A nanobody against ribosome maturation factor RimP

The starting design is a 120-residue nanobody that rests its CDR2 and CDR3 loops against RimP from Saprospiraceae. All structures and binding outcomes here are computed predictions, not experimental measurements.

Target: MYTEEIHNLLTIKFLEESFQDCFLVGIEQHGKTISVFLDSDTVISFDRCKAISRFLENEFDQNNWFGTDYILEVSSAGIDRPLTFPRQFIKNIGRGLSVQLNDSQEFNGTLISADQEQLTLSWEEIRKEKNKKIKEIHETKIPYSSIKEAKIIVKI

Starting design: QVQLVESGGGLVQAGGSLRLSCAASGSTLSKYAVGWYRQAPGKQREVVATSLKGVRPKYADSVKGRFTISRDNDKNTVDLQMNNLKPEDTADYYCRALRHIPGYPDLDYWGQGTQVTVSS

The two are predicted to dock like this:
Amino acid sequence: MYTEEIHNLLTIKFLEESFQDCFLVGIEQHGKTISVFLDSDTVISFDRCKAISRFLENEFDQNNWFGTDYILEVSSAGIDRPLTFPRQFIKNIGRGLSVQLNDSQEFNGTLISADQEQLTLSWEEIRKEKNKKIKEIHETKIPYSSIKEAKIIVKI
Amino acid sequence: QVQLVESGGGLVQAGGSLRLSCAASGSTLSKYAVGWYRQAPGKQREVVATSLKGVRPKYADSVKGRFTISRDNDKNTVDLQMNNLKPEDTADYYCRALRHIPGYPDLDYWGQGTQVTVSS
């Protein structure tokens, strides 16, 4: 599997103005299919995925890495994939997030900030006290290193 | 952190040759995409040649067949051999080391540049 080489090729492609906010999320091989998942700080369009696919196919063929009988699929990571990289959290500030930690703790809240090392979630809890409802606002900072899985959730 | 220092620029007559060298310190270049870029007066900086481990070098169409990029991992350098130079090759030449880390901002280092002037 030529993961490092594909990464290096994309490094060159992403120097182009039209692709400079793109980054590699993952590469998977399943049988003869090579799947390359991308994300960007904005939106990964079909045209951008298609251009990157053509670029990679040309390189695969010139280097003869996968022979002539392979299928290349280049697509966006999509919202349904777990978030794993700091850029993905930063781009989704303001959205609802479900975070499961390595120690099995789980948090659901609004992603109010994110940097290269950690994110901050905020959520509200209602506590009953003497027939009154008291709204409490909670925040927690979560290092990415402690996260087992994080996903966007729909907030209403 | 990576520091890049270019050398080998100067004045040369059209049809002549120069060899530019980019020396790195602070980290090895083996994991970086290393490119040579140039900027002519009043123009935008453009890529000239790019070296990637395990991949054939890439060249701008305007320099194909005349320029050759090469790596020396022992010296931690990336060189640009420029042959059959033309006046339009006159520019400041810059070395760039770029490493793409999935999901993180790129590691992106530039040298200070070396000037190449090609007289007619």

Numbering is sequential along each chain, not by an antibody scheme. Binder Thr50, Leu52, Val55 and Leu98 cover a target helix bearing Asn8, Leu9, Ile12 and Leu15, while binder Lys58 pairs with target Glu59. In CDR3, His100 lies against target Thr11, Phe14 and Phe23, and Pro102 through Pro105 reach target Phe85, Pro86, Arg87 and Gln116. Each trial modifies the best design so far, called the reference.

Trial 1. The likely effect of Lys58→Arg with Arg96→Leu is that predicted binding gets weaker. In the reference, Lys58 forms a salt bridge with target Glu59 and Arg96 grazes target Leu15. Arginine preserves the charge at 58, but the variant cannot be placed reliably, so the cause stays open. Neither swap is kept.

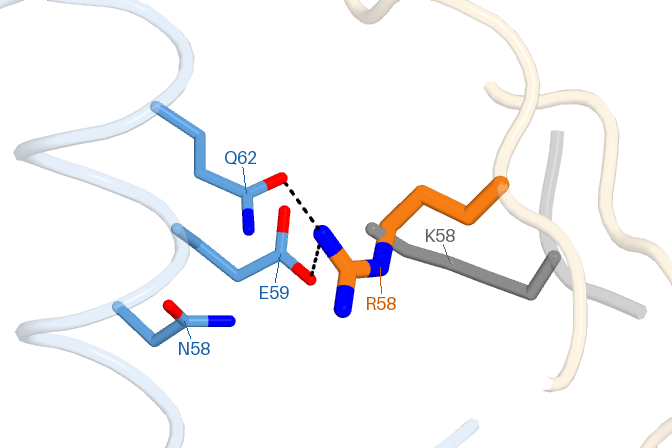
Lys58→Arg near target Asn58, Glu59 and Gln62, with the old side chain gray, the new one orange and target residues blue. These views use one predicted model apiece and draw its polar contacts as dashes; the text follows the consensus of the predictions, so the two can differ.

Trial 2. Per the predictions, Arg56→Gln with Gly103→Gln appears to compromise binding. Arg56 only brushes target Asn63, whereas Gly103 hydrogen-bonds to target Arg87, backbone to backbone. Glutamine may disfavor a loop shape that glycine allows, though no dependable pose confirms this. The reference stands.

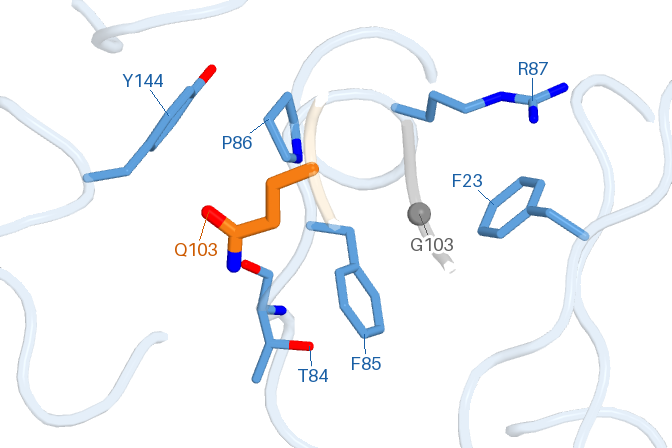
Gly103→Gln, laid onto the earlier design's pose, near target Phe85, Pro86 and Arg87.

Trial 3. The variant with Leu52→Val and Tyr104→Leu shows reduced binding in the model. Leu52 rests on target Asn8 and Ile12, while Tyr104 lies against target Pro86 and makes a backbone hydrogen bond to Arg87. Smaller side chains may cover these surfaces less well, but their placement is uncertain. Both are dropped.

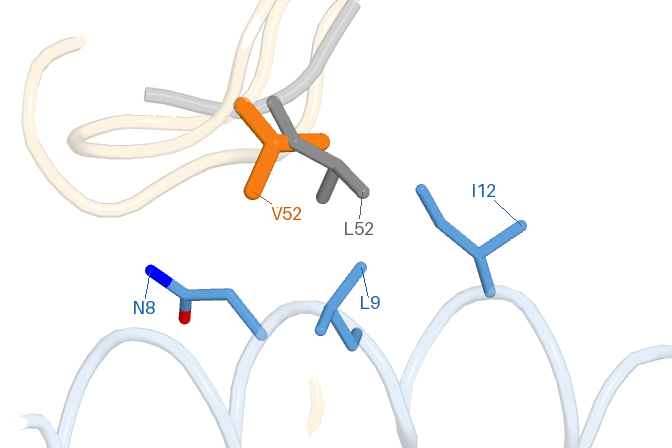
Leu52→Val beside target Asn8, Leu9 and Ile12.

Trial 4. Consider Leu52→Tyr with Gly103→Pro. Relative to the reference, predicted affinity is greatly raised. Tyr52 retains target Asn8 and Ile12 and adds Thr11. Pro103, lacking a backbone NH, trades the bond to target Arg87 for packing against Phe85. Elsewhere, binder Arg45 pairs with target Glu17, binder Val47 meets Glu16, and binder Val55 reaches Ile12. A broad ring on the helix and a stiffer loop may both help, and both swaps carry forward.

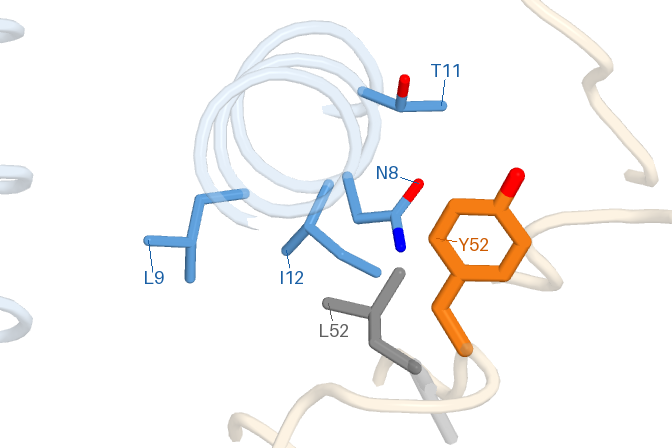
Leu52→Tyr beside target Asn8, Leu9, Thr11 and Ile12.

Trial 5. The model suggests that Pro103→Gly with Tyr104→Val leaves affinity far lower than before. Pro103 leans on target Phe85, while Tyr104 now has no persistent partner. The variant finds no reliable pose, perhaps because the pair reshapes CDR3, and is discarded.

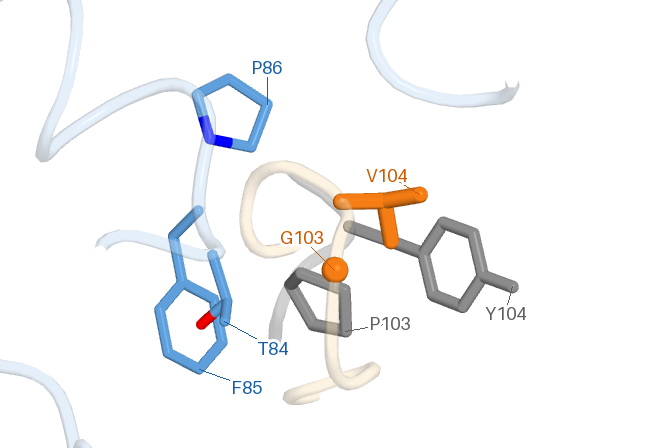
Pro103→Gly and Tyr104→Val near target Thr84, Phe85 and Pro86.

Trial 6. The expected effect of Thr50→Phe with Ser51→Phe is that binding gets much weaker. Thr50 fits against target Ile12 and Leu15, and Ser51 skims Ile12. Bulky rings plausibly crowd this close approach to the helix, although no trustworthy structure shows it. The small residues stay.

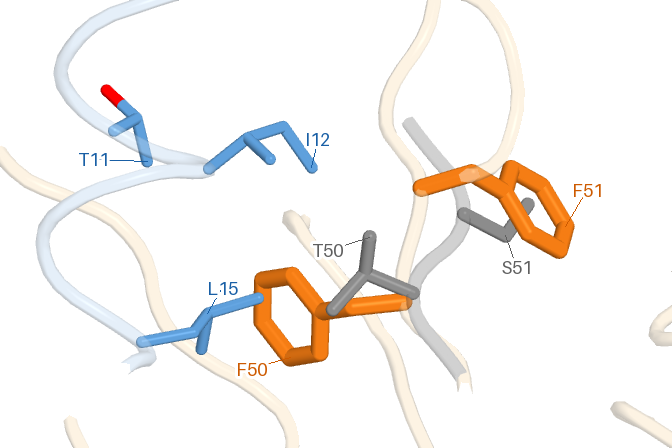
Thr50→Phe and Ser51→Phe, laid onto the earlier design's pose, near target Thr11, Ile12 and Leu15.

Trial 7. As modelled, Ser51→Leu with Arg96→Trp appears to compromise binding severely. Ser51 hardly meets the target, but Arg96 now lies against target Leu15 and hydrogen-bonds to its backbone. A rigid indole may be unable to copy arginine's flexible reach, or bulk at 51 may again be at fault. Without a credible pose the question remains unsettled, and the reference holds.

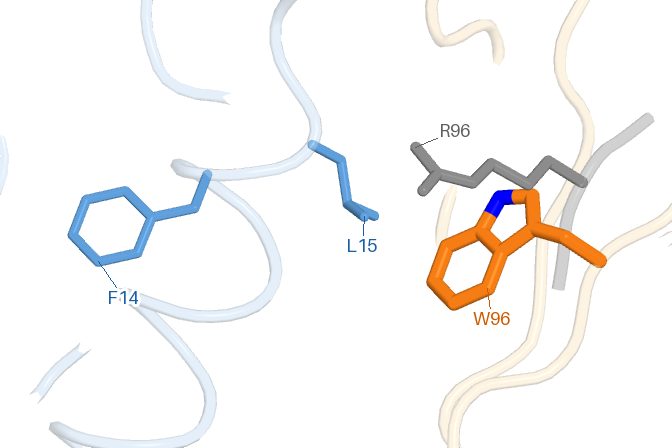
Arg96→Trp beside target Phe14 and Leu15.

Trial 8. The variant with Tyr52→Thr and Pro103→Asn shows sharply reduced predicted binding. It removes the ring spanning target Asn8, Thr11 and Ile12, along with the proline against target Phe85. Small polar replacements probably bury less surface, though their arrangement is unresolved. Neither is retained.

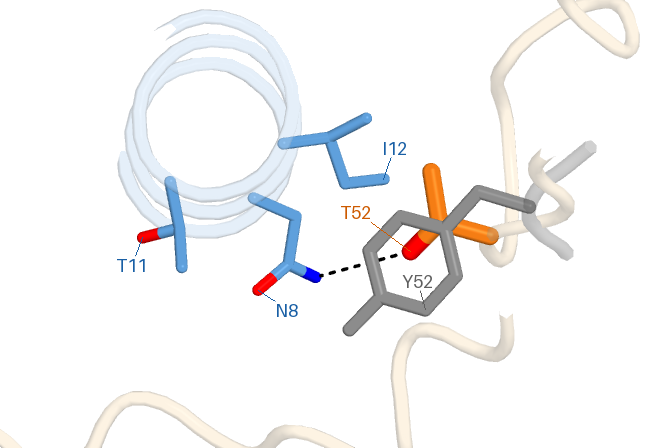
Tyr52→Thr beside target Asn8, Thr11 and Ile12.

Trial 9. Consider His100→Gln with Pro103→Gly. Computed affinity is raised, and the variant becomes the reference. His100 touches target Thr11, Phe14 and Phe23, with hydrogen bonds to His7 and Leu24; Gln100 instead bonds to the backbone of target Cys22. Its flexible amide may suit that strand. Gly103 only grazes target Phe85 and Pro86. Binder Glu46 and Val47 gain backbone bonds to target Glu17, and binder Pro102 meets His7, while the Arg45 salt bridge and Arg96 hydrogen bond lapse. Unlike trial 5, this result suggests that Pro103 is dispensable in some settings.

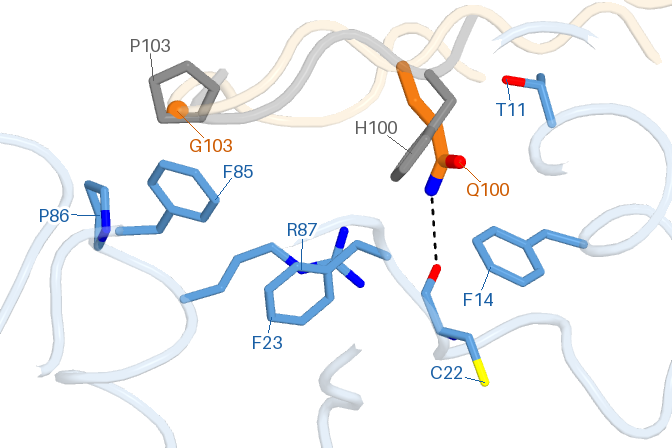
His100→Gln and Pro103→Gly with target Phe14, Cys22, Phe23, Phe85 and Pro86.

Trial 10. The model suggests that Val55→Leu with Leu98→Ile leaves affinity much lower than before. Val55 nestles against target Asn8, Leu9 and Ile12, and Leu98 against target Thr11 and Leu15. Both swaps preserve hydrophobicity, yet no convincing pose results, implying that shape matters at one or both sites. The reference is unchanged.

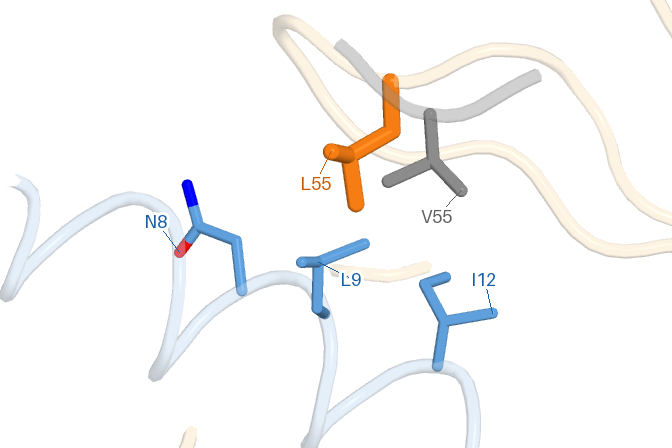
Val55→Leu beside target Asn8, Leu9 and Ile12.

Trial 11. The likely effect of Arg56→Gly with Pro105→Leu is that modelled binding gets far weaker. By now Arg56 forms a salt bridge with target Glu59 and hydrogen-bonds to Gln62 and Asn63; glycine keeps none of this. Leu105 exchanges target Gln116 for Arg87 and Ile90, and the backbone bonds to target Glu17 vanish. Losing the arginine network is a plausible cause, and both swaps are set aside.

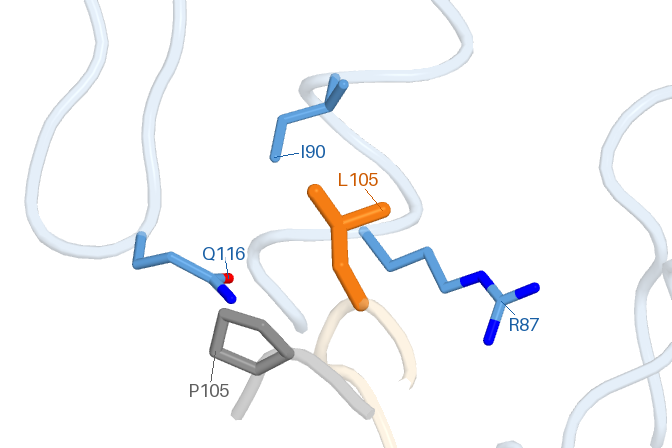
Pro105→Leu near target Arg87, Ile90 and Gln116.

Trial 12. Per the predictions, Lys53→Phe with Arg56→Lys appears to compromise binding. Lys53 lightly touches target Glu4 and Asn8, and Phe53 finds no lasting partner. Lys56 keeps the charge but loses target Glu59, Gln62 and Asn63, suggesting that this site needs arginine's branched hydrogen-bonding head. Despite new packing elsewhere on target Thr11 and Phe23, the reference stays.

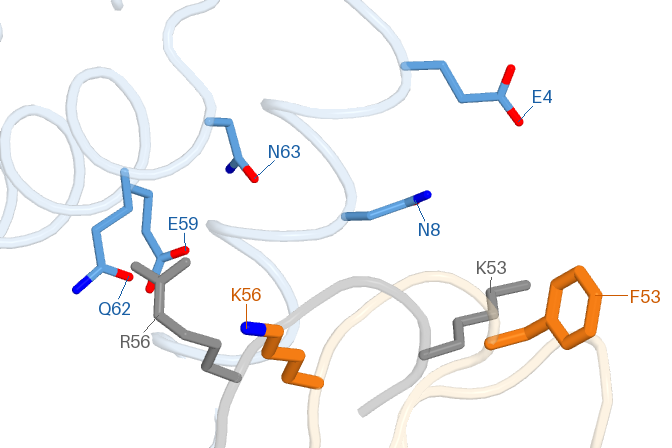
Arg56→Lys and Lys53→Phe with target Glu4, Asn8, Glu59, Gln62 and Asn63.

Trial 13. The variant with Tyr52→Ile and Gln100→Tyr shows reduced computed binding. Ile52 meets target Asn8 and Leu9, giving up Thr11 and Ile12. Tyr100 leaves target Cys22 to lie against His7 and Leu24, bonding to the latter's backbone. The binder shifts, making new contacts but losing the hold of its framework Tyr37, Glu46 and Val47 on target Leu15 through Glu17. That displacement may explain the result, and neither swap is kept.

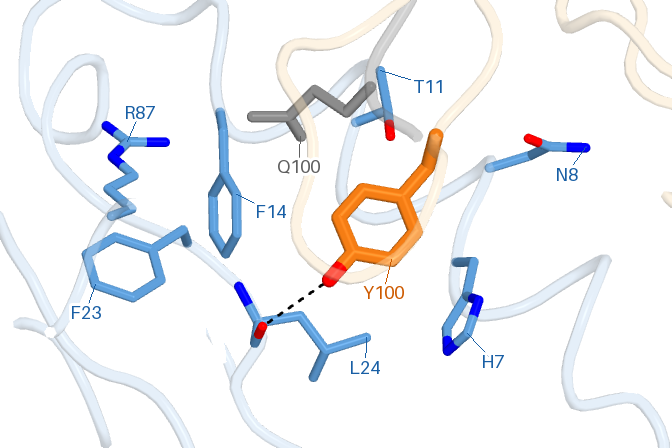
Gln100→Tyr among target His7, Thr11, Phe14, Phe23 and Leu24.

Trial 14. Consider Tyr104→Val with Pro105→Asp. Relative to the reference, predicted affinity is raised, and both swaps are adopted. Tyr104 has no stable contact, and Val104 merely brushes target Phe85. Where Pro105 rests on target Gln116, Asp105 hydrogen-bonds to it and to the Arg87 backbone, and fits against Pro86 and Arg87. A carboxylate plausibly suits these donors and the nearby positive charge, though its effect is not isolated. Binder Gln100 gains target Phe23, while the backbone bonds to target Glu17 are lost.

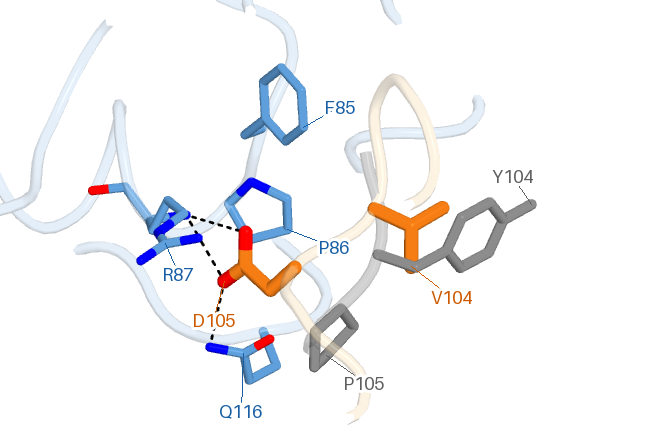
Pro105→Asp and Tyr104→Val near target Phe85, Pro86, Arg87 and Gln116.

Trial 15. The model suggests that Lys53→Arg with Lys58→Phe leaves affinity lower than before. Either residue at 53 just skims target Asn8. Lys58 lies along target Phe55 and pairs with Glu59, whereas Phe58 only grazes target Glu16. Lysine's hydrocarbon stem and charged tip seem to match this mixed patch better, and the reference stands.

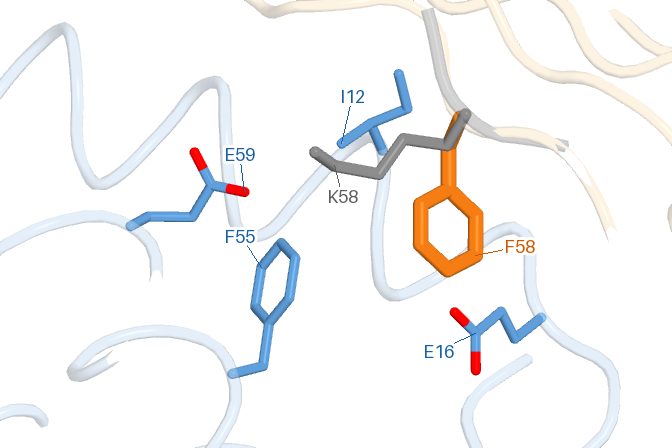
Lys58→Phe near target Ile12, Glu16, Phe55 and Glu59.

Trial 16. The expected effect of Tyr52→Leu with Lys58→Phe is that binding gets much weaker. The swaps remove both the ring over target Asn8, Thr11 and Ile12 and the charge facing target Glu59, and no reliable pose emerges. The steeper fall than in trial 15 hints at a role for Tyr52, although position 53 also differs. Both swaps are rejected.

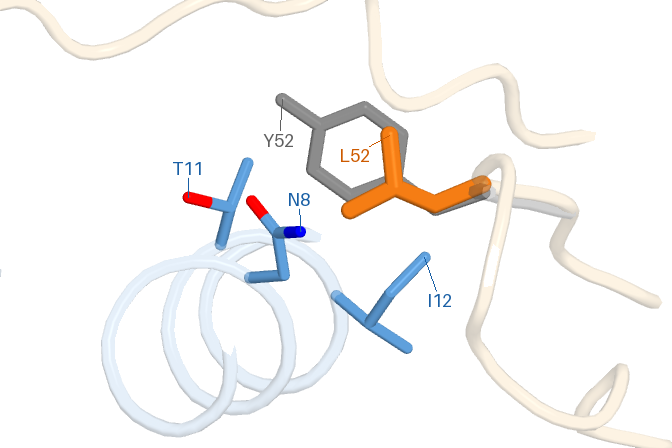
Tyr52→Leu beside target Asn8, Thr11 and Ile12.

The best design overall comes from trial 14 and is predicted, with a confidently modelled interface, to bind far better than the start. It carries Leu52→Tyr, His100→Gln, Tyr104→Val and Pro105→Asp, with position 103 back at glycine.

Final design: QVQLVESGGGLVQAGGSLRLSCAASGSTLSKYAVGWYRQAPGKQREVVATSYKGVRPKYADSVKGRFTISRDNDKNTVDLQMNNLKPEDTADYYCRALRQIPGVDDLDYWGQGTQVTVSS

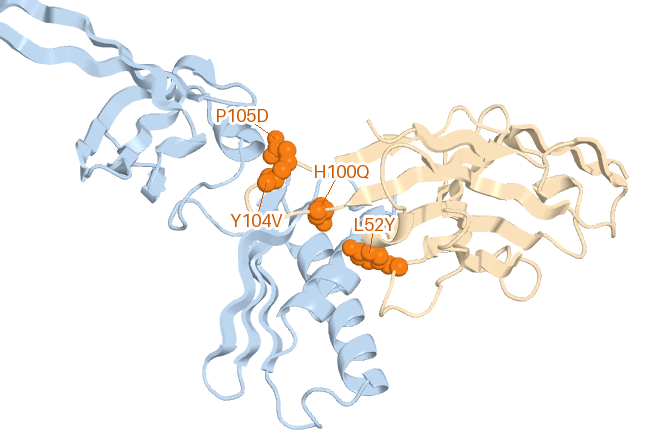
The final complex, with the target pale blue, the binder pale orange and side chains that differ from the start as orange spheres.

The predictions favor a close fit over the target helix from Asn8 to Leu15: an aromatic Tyr52, a small Thr50, and aliphatic Val55 and Leu98, supported by binder Tyr37 and Arg96. Around this core they favor specific polar partners. Binder Arg56 and Lys58 engage target Glu59 and its neighbors, the amide of binder Gln100 meets the strand at Cys22, and acidic binder Asp105 and Asp106 flank target Arg87, the latter through a salt bridge.

The predictions argue against bulk at binder positions 50 and 51, smaller residues at 52, reshaping 55 and 98 together, and replacing Arg56 or Lys58. Because every trial pairs swaps, these preferences remain inferences. Context matters too: Gly103 with Val104 fares very poorly in trial 5, yet both belong to the best design alongside Gln100 and Asp105.